Interviewer: The target is an NBS-coding resistance gene analog from Solanoideae.

Target sequence: MENIELTTSRCYFSSNDEEFVGFKEDVKQIIKKLTRGTKEREVISIVGMAGLGKTTLARKVYNNHSVADHFDVRAFCIVSQTYSIRKLLFEILKQATGEKRDMIKEDEDVADTLRKALYCKRYLIVLDDMWNYEAWEDLQSWFPCVETGSRIMVTTCVQEVAIKMSDPYLLRFLTDEESWELLQKKVFKCEGVPLELEKAGFEVARNCKGLPLVIVLNAGIIAQKVLSKWIWPKARQMQI

Starting minibinder: SDEMRREAVRLIRQLLINVEVFLSQDPDERDEEEKENFIIQLKAALPYLEVFQETDSDDEEFDELIDRVRMYLEELRQ

Co-folded model of the target and the binder:
């Protein structure tokens, strides 16, 4: 179930490496932090404003082959504003053990079961969309601290959370060039950009202010109107 | 495509949730740069929703999203 959500939530940035735009250096740096640090359990936080692509970056790192090979078990869990500790721990347990059931047994001690399942393993747990430090306080005692080189990766839009968890990685806005590349790939995919559209297209991308959501939304509008002109000649005349 | 449109709608719904949380904070603790970025994103969402409202068979969903975007833009600009 969670693996299906990974592919669904990746539509923002394609899971295909050829369509991935931006964050290439960021991915490399975060992978280094995950795989090269101490053998103690370390926390790495990705911090940035909403809309910058924190979840997309975290999923790209999580799905990277060297990360997958480095850790014995991995789990990607969305925390959100309102959360249930028991439900979160069960989702992590399912991913860590390959458990396929969808429901928690009435009297099951999910937290203790998870702690035992993670014991002495090098694990990566991603806690996406954390809004307050209390969520970490509620969860952390269930994640073993044995010296296996395990990692917690957190995404948050709240700087206080990132600072309290240590080692914040500030996610930057896209450059104008990255914005234009993303816009091109969403509108024209692998086809070239008509020369007469390059100047206007770059200006549209620049005006998105490096915010990936804005770029994606503008790309959708452009693709709708451009596709209509090329497929339905009558629609070209109605540029409303 | 339908897949691109569904992803954009999902992202807009996430944006609205993030704005709602931002507005629930103490006004004195709100970050001005974050507010400006929400406004930029909401302003981009509105024309998107309006363009695709005429092509989507679920008119009530887009009407709801448009109303929420407009409401939050008004609240943020006060």
């Amino acid at each position: 179930m969670e693996n299906i959500e990974l592919t669904t939530s990746r539509c923002y940035f394609s899971s295909n490496d050829e369509e991935f735009v931006g964050f290439k250096e960021d991915v490399k740096q975060i992978i280094k932090k995950l795989t090269r640090g101490t053998k103690e359990r370390e926390v790495i936080s990705i911090v940035g404003m909403a809309g910058l692509g924190k979840t997309t970056l975290a999923r790209k790192v999580y799905n990277n082959h060297s990360v997958a090979d480095h850790f014995d078990v991995r789990a990607f869990c969305i925390v959100s504003q309102t959360y249930s500790i028991r439900k979160l721990l069960f989702e992590i347990l399912k991913q860590a053990t390959g458990e396929k059931r969808d429901m928690i047994k009435e009297d099951e001690d999910v937290a203790d079961t998870l702690r035992k399942a993670l014991y002495c393993k090098r694990y990566l747990i991603v806690l996406d969309d954390m809004w307050n430090y209390e969520a970490w306080e509620d969860l952390q005692s269930w994640f073993p601290c044995v010296e296996t080189g395990s990692r917690i990766m957190v995404t948050t839009c709240v700087q206080e959370v990132a600072i309290k968890m240590s080692d914040p990685y500030l996610l930057r806005f896209l450059t104008d060039e990255e914005s234009w590349e993303l816009l091109q790939k969403k509108v024209f995919k692998c086809e070239g950009v008509p020369l007469e559209l390059e100047k206007a297209g770059f200006e549209v991308a620049r005006n998105c202010k490096g915010l990936p959501l804005v770029i994606v939304l503008n790309a959708g509008i452009i693709a709708q109107k451009v596709l209509s002109k090329w497929i339905w000649p009558k629609a070209r005349q109605m540029q409303i | 495509s339908d897949e691109m449109r569904r992803e954009a709608v999902r992202l807009i719904r996430q944006l609205l949730i993030n704005v709602e949380v931002f507005l629930s904070q103490d006004p004195d603790e709100r970050d001005e740069e974050e507010k400006e970025n929400f406004i930029i994103q909401l302003k981009a969402a509105l024309p998107y929703l309006e363009v695709f409202q005429e092509t989507d068979s679920d008119d009530e969903e887009f009407d709801e999203l448009i109303d929420r975007v407009r409401m939050y833009l008004e609240e943020l600009r006060q």

Designer: All structures and binding effects here are inferred by computation, not observed.

Interviewer: Does the E61V variant retain less affinity than the starting design?

Designer: No, it is predicted to retain about the same. Neither glutamate nor valine at this spot in the binder's third helix makes steady target contact. The start remains the baseline.

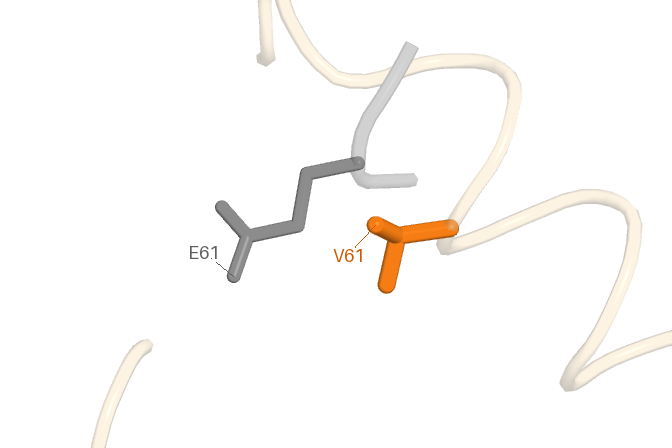
E61V, with the old side chain gray and the new one orange; target residues, otherwise blue, are too distant to appear. The close-ups each come from a single predicted structure, whose polar contacts are dashed; a bond that most other predictions lack is treated as absent in the text.

Interviewer: Would the A44I variant outcompete the baseline?

Designer: No, it would plausibly lose badly. Ala44, in the binder's second helix, rests against target Val214. With isoleucine, no reliable bound arrangement emerges. Its branching close to the backbone may fit poorly here, so alanine stays.

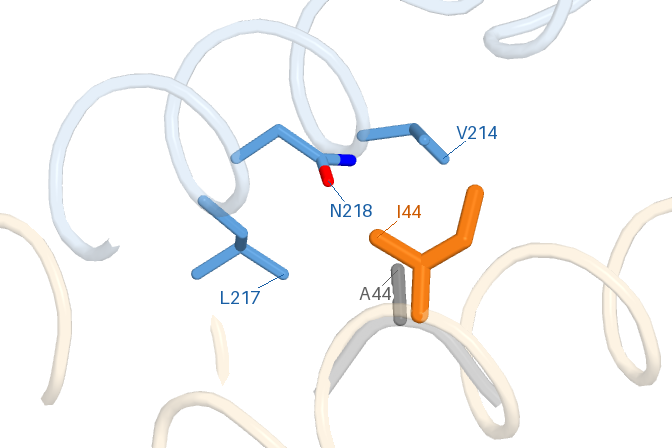
A44I laid onto the earlier pose, near target Val214, Leu217 and Asn218.

Interviewer: Can you tell me whether L11E improves affinity?

Designer: Yes, predicted affinity improves. Glutamate, in the binder's first helix, lies against target Leu213 as leucine did, while binder Gln41 loses that contact. No new salt bridge appears, so the contacts don't explain the gain. L11E joins the baseline.

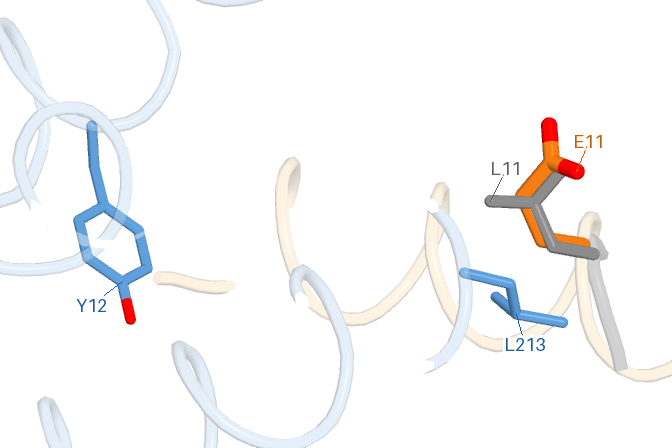
L11E beside target Tyr12 and Leu213.

Interviewer: V21N+Y48T: keep or toss, binding-wise?

Designer: Toss; modelled binding worsens sharply. Binder Asn21 keeps valine's contacts with target Gln81 and Trp131. Thr48 still meets target Leu217 and Ile221 and adds a hydrogen bond to Leu217's backbone, but loses tyrosine's contact with Gly220. Even a new salt bridge, binder Glu7 to target Lys186, doesn't compensate. Reduced nonpolar surface at either position could be responsible.

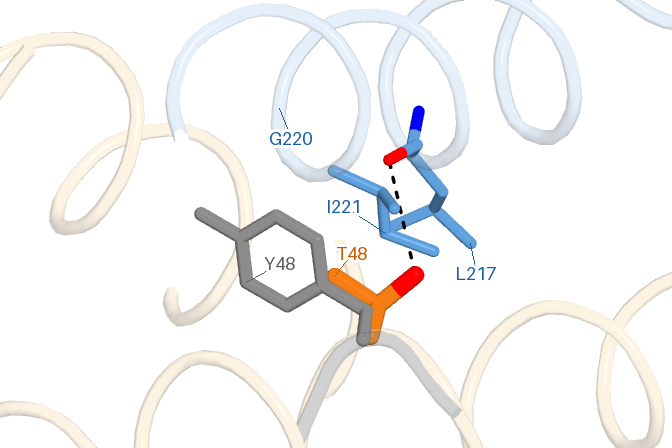
Y48T with target Leu217, Gly220 and Ile221.

Interviewer: Is the F38Y variant going to bind worse?

Designer: No, about equally, by prediction. Either ring in the binder's second helix sits against target Ala50, and the added hydroxyl finds no hydrogen-bond partner on the target. Phenylalanine stays.

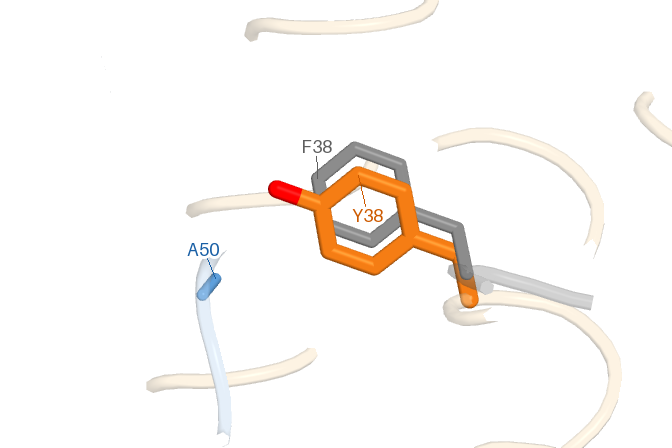
F38Y next to target Ala50.

Interviewer: Does E33Q+A45S retain less affinity than the baseline?

Designer: No, computed affinity is about the same. Binder Gln33 keeps glutamate's contact with target Met49, and Ser45, like alanine, only grazes target Leu217. Both substitutions roughly preserve size, which may explain the tolerance. Neither is kept.

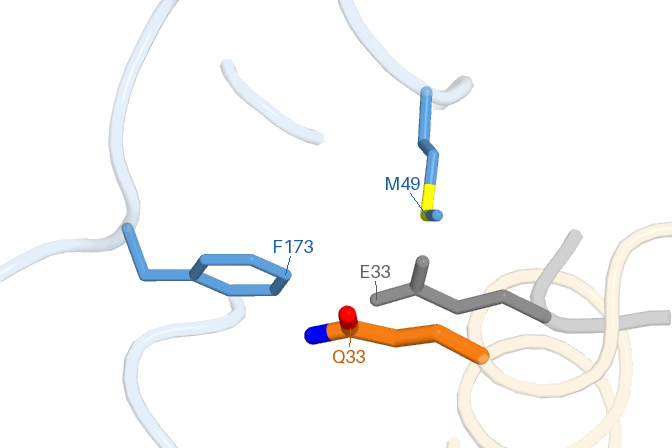
E33Q near target Met49 and Phe173.

Interviewer: Would the N18G variant outcompete the baseline?

Designer: Yes, plausibly it would. Binder Asn18 lay against target Ala50, whereas glycine merely brushes Trp131. The neighbors rearrange: binder Ile17 gains target Gln81 and Trp131, Phe38 moves from Ala50 to Met49, and Val21 and Glu33 lose Gln81 and Met49, respectively. Removing the side chain may let the first helix settle better against these loops. N18G is carried forward.

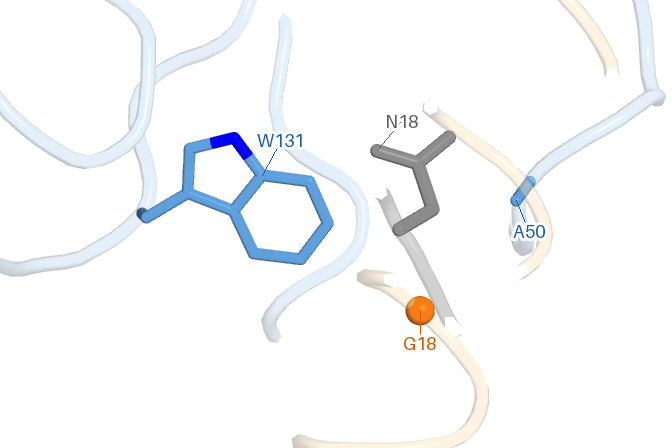
N18G with target Ala50 and Trp131.

Interviewer: Does A45L improve affinity?

Designer: No, predicted affinity drops steeply. Binder Ala45 only skims target Leu217, and leucine leaves the complex without a dependable pose. Since serine was tolerated, I infer that this position has room only for small residues. Alanine stays.

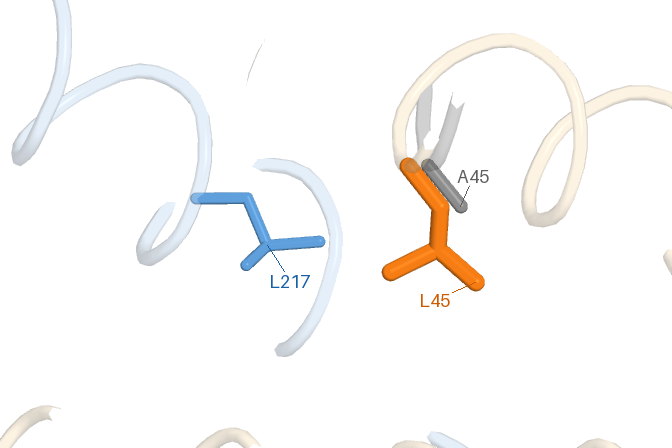
A45L beside target Leu217.

Interviewer: Keep or toss G18K+E34T?

Designer: Toss; binding is expected to worsen. Binder Lys18 makes only glancing contact with target Thr55, Asp129 and Trp131, and Thr34 grazes Met49 as glutamate did. Binder Ile17 loses Trp131, and Phe38 returns to Ala50. Restoring a side chain at 18 may undo glycine's benefit, though E34T could contribute.

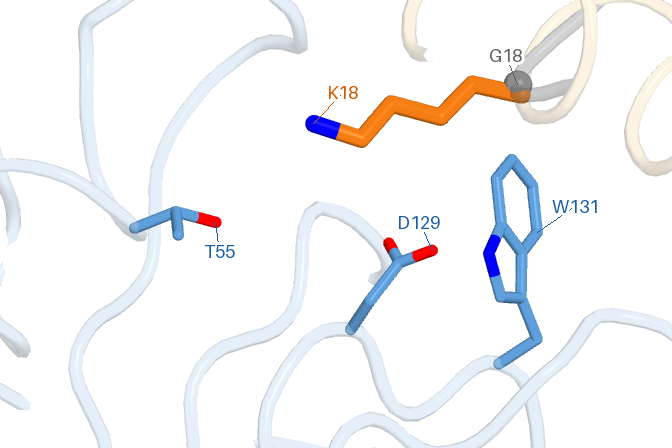
G18K, with the old binder laid onto the new pose, near target Thr55, Asp129 and Trp131.

Interviewer: Will the L15M variant bind worse?

Designer: No, about equally in the model. Methionine covers target Leu213 as leucine does, so either nonpolar side chain seems to suit this first-helix position. Leucine stays.

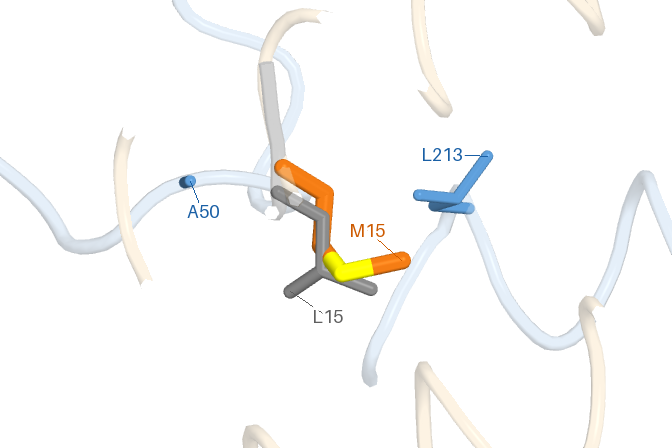
L15M with target Ala50 and Leu213.

Interviewer: Does the reversal, E11L, retain less affinity?

Designer: Yes, it is predicted to retain less. Both residues touch target Leu213, though binder Ile40 loses target Lys209. This agrees with the earlier round: a hydrophobic neighbor doesn't guarantee that leucine is the better choice. Glutamate stays.

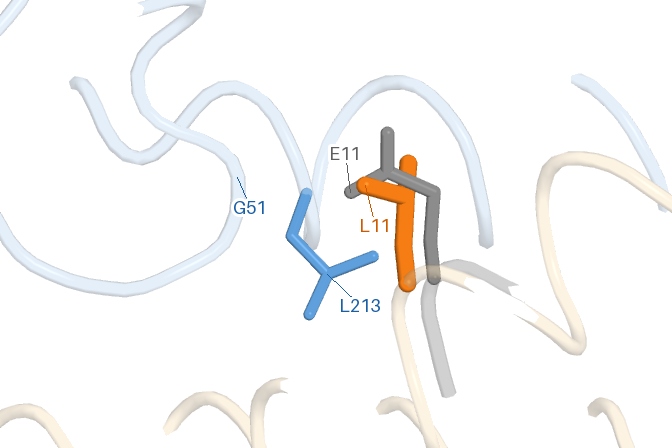
E11L near target Gly51 and Leu213.

Interviewer: Would E11N outcompete the baseline?

Designer: Plausibly not; they look evenly matched. Asparagine keeps the contact with target Leu213, and binder Gln14 gains a hydrogen bond to target Asp129. That suggests polarity matters more than negative charge at position 11. The baseline is unchanged.

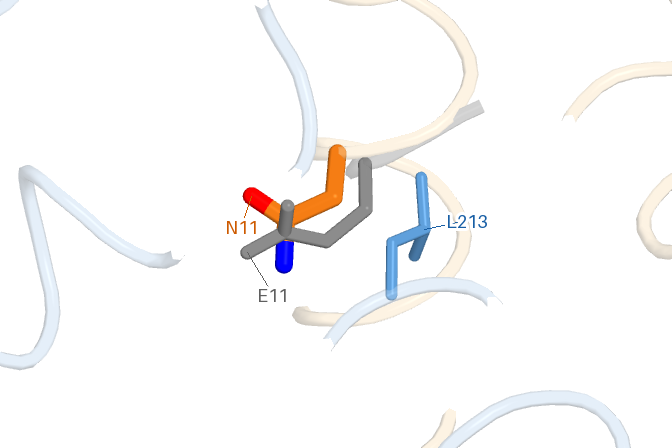
E11N beside target Leu213.

Interviewer: Does I17L+Q41N improve affinity?

Designer: No, computed affinity falls a long way. Binder Leu17 holds target Trp131 but loses Gln81. Binder Gln41 hydrogen-bonded to the backbone of target Ala50 and pressed against Leu211 and Val214; asparagine, one carbon shorter, loses that bond and only brushes its surroundings. Lost reach is a likely cause, but the two substitutions can't be separated. Both are dropped.

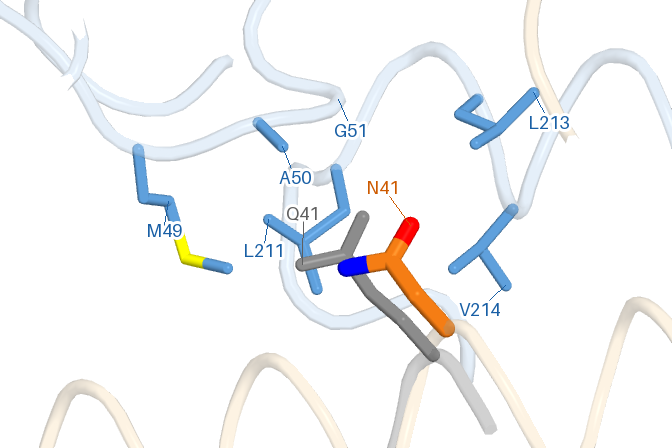
Q41N among target Met49, Ala50, Gly51, Leu211, Leu213 and Val214.

Interviewer: M4E+Q14K: keep or toss?

Designer: Keep; predicted binding improves. Both first-helix positions previously made only faint contact. Binder Glu4 now forms a salt bridge with target Lys189, though it also sits near the like-charged Glu19. Binder Lys14 forms a salt bridge with target Asp128, hydrogen-bonds to Thr55 and lies against Asp129. Complementary charges probably help, but neither substitution can take the credit alone. Both enter the baseline.

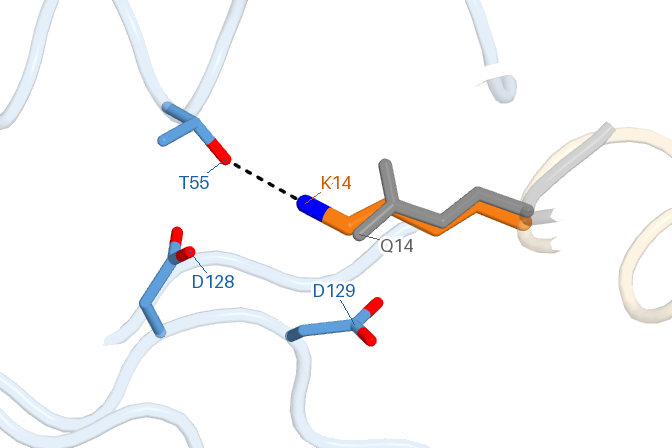
Q14K with target Thr55, Asp128 and Asp129.

Interviewer: Is the A44Y variant going to bind worse?

Designer: No, it is expected to bind about equally. Tyrosine keeps alanine's contacts with target Val214 and Leu217 and extends to Asn218. Bulk alone therefore can't explain the isoleucine result; perhaps tyrosine, branching farther from the backbone, can turn its ring aside. Alanine stays.

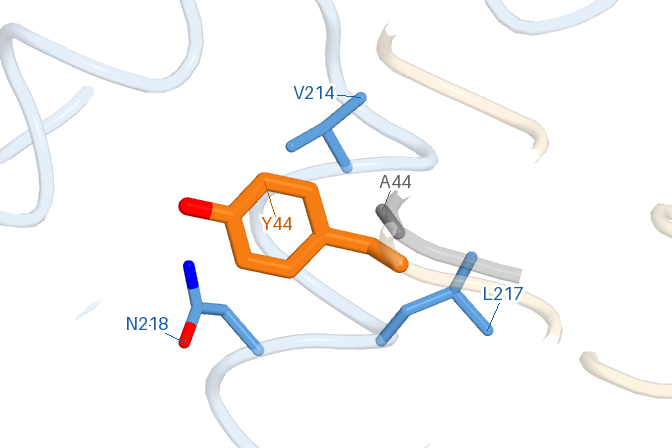
A44Y with target Val214, Leu217 and Asn218.

Interviewer: Does E3D+I12E retain less affinity than the baseline?

Designer: Yes, it retains less in the prediction. Binder position 3 has no steady target contact with either residue. Glu12 still meets target Leu217, but puts a charge where isoleucine offered a hydrophobic partner. That is the likelier cause, although it isn't isolated. Neither is kept.

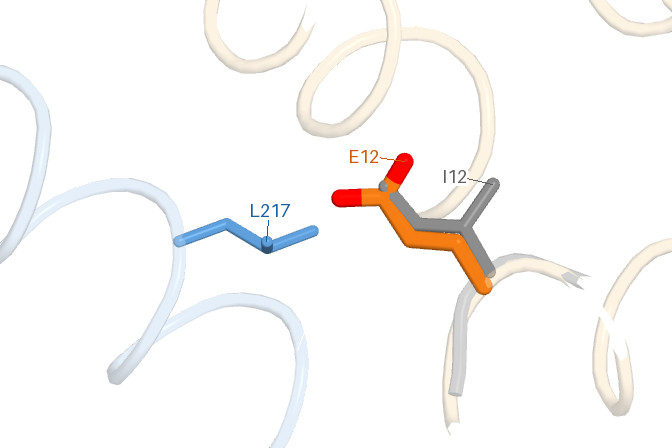
I12E against target Leu217.

Interviewer: Which design comes out best overall?

Designer: The one carrying M4E+L11E+Q14K+N18G. It is predicted to bind far better than the start, with a confidently modelled interface.

Final sequence: SDEERREAVREIRKLLIGVEVFLSQDPDERDEEEKENFIIQLKAALPYLEVFQETDSDDEEFDELIDRVRMYLEELRQ

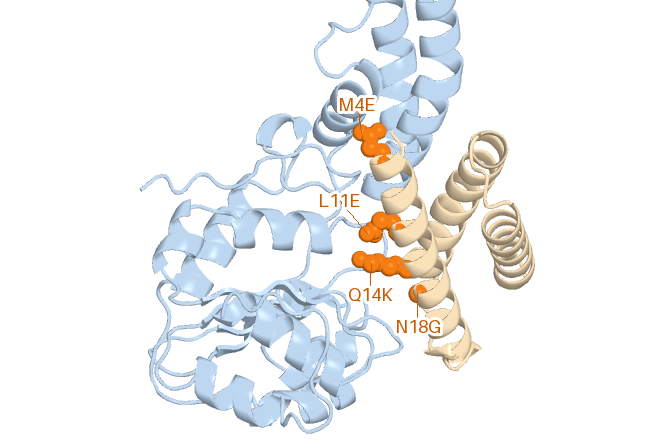
The final complex, with the target pale blue, the binder pale orange and side chains that differ from the start as orange spheres.

Interviewer: What does this target want from a binder?

Designer: The predictions favor nonpolar cover along the target's helical stretch from Leu213 to Gln224, supplied by binder Ile12, Leu15, Ile40, Ala44, Pro47, Tyr48, Val51 and Phe52. At the target's loops, binder Ile17 and Val21 meet Trp131, Asn37 and Phe38 meet Met49, and Gln41 reaches the backbone of Ala50.

On the binder's first helix, they favor a polar residue at 11, glycine at 18, and Glu4 and Lys14 together, facing target Lys189 and Asp128.

They disfavor leucine at binder positions 11 and 45 and isoleucine at 44. With less certainty, because these came in pairs, they also argue against a charge at 12, lysine at 18, a shorter side chain at 41, and small polar replacements at 21 and 48.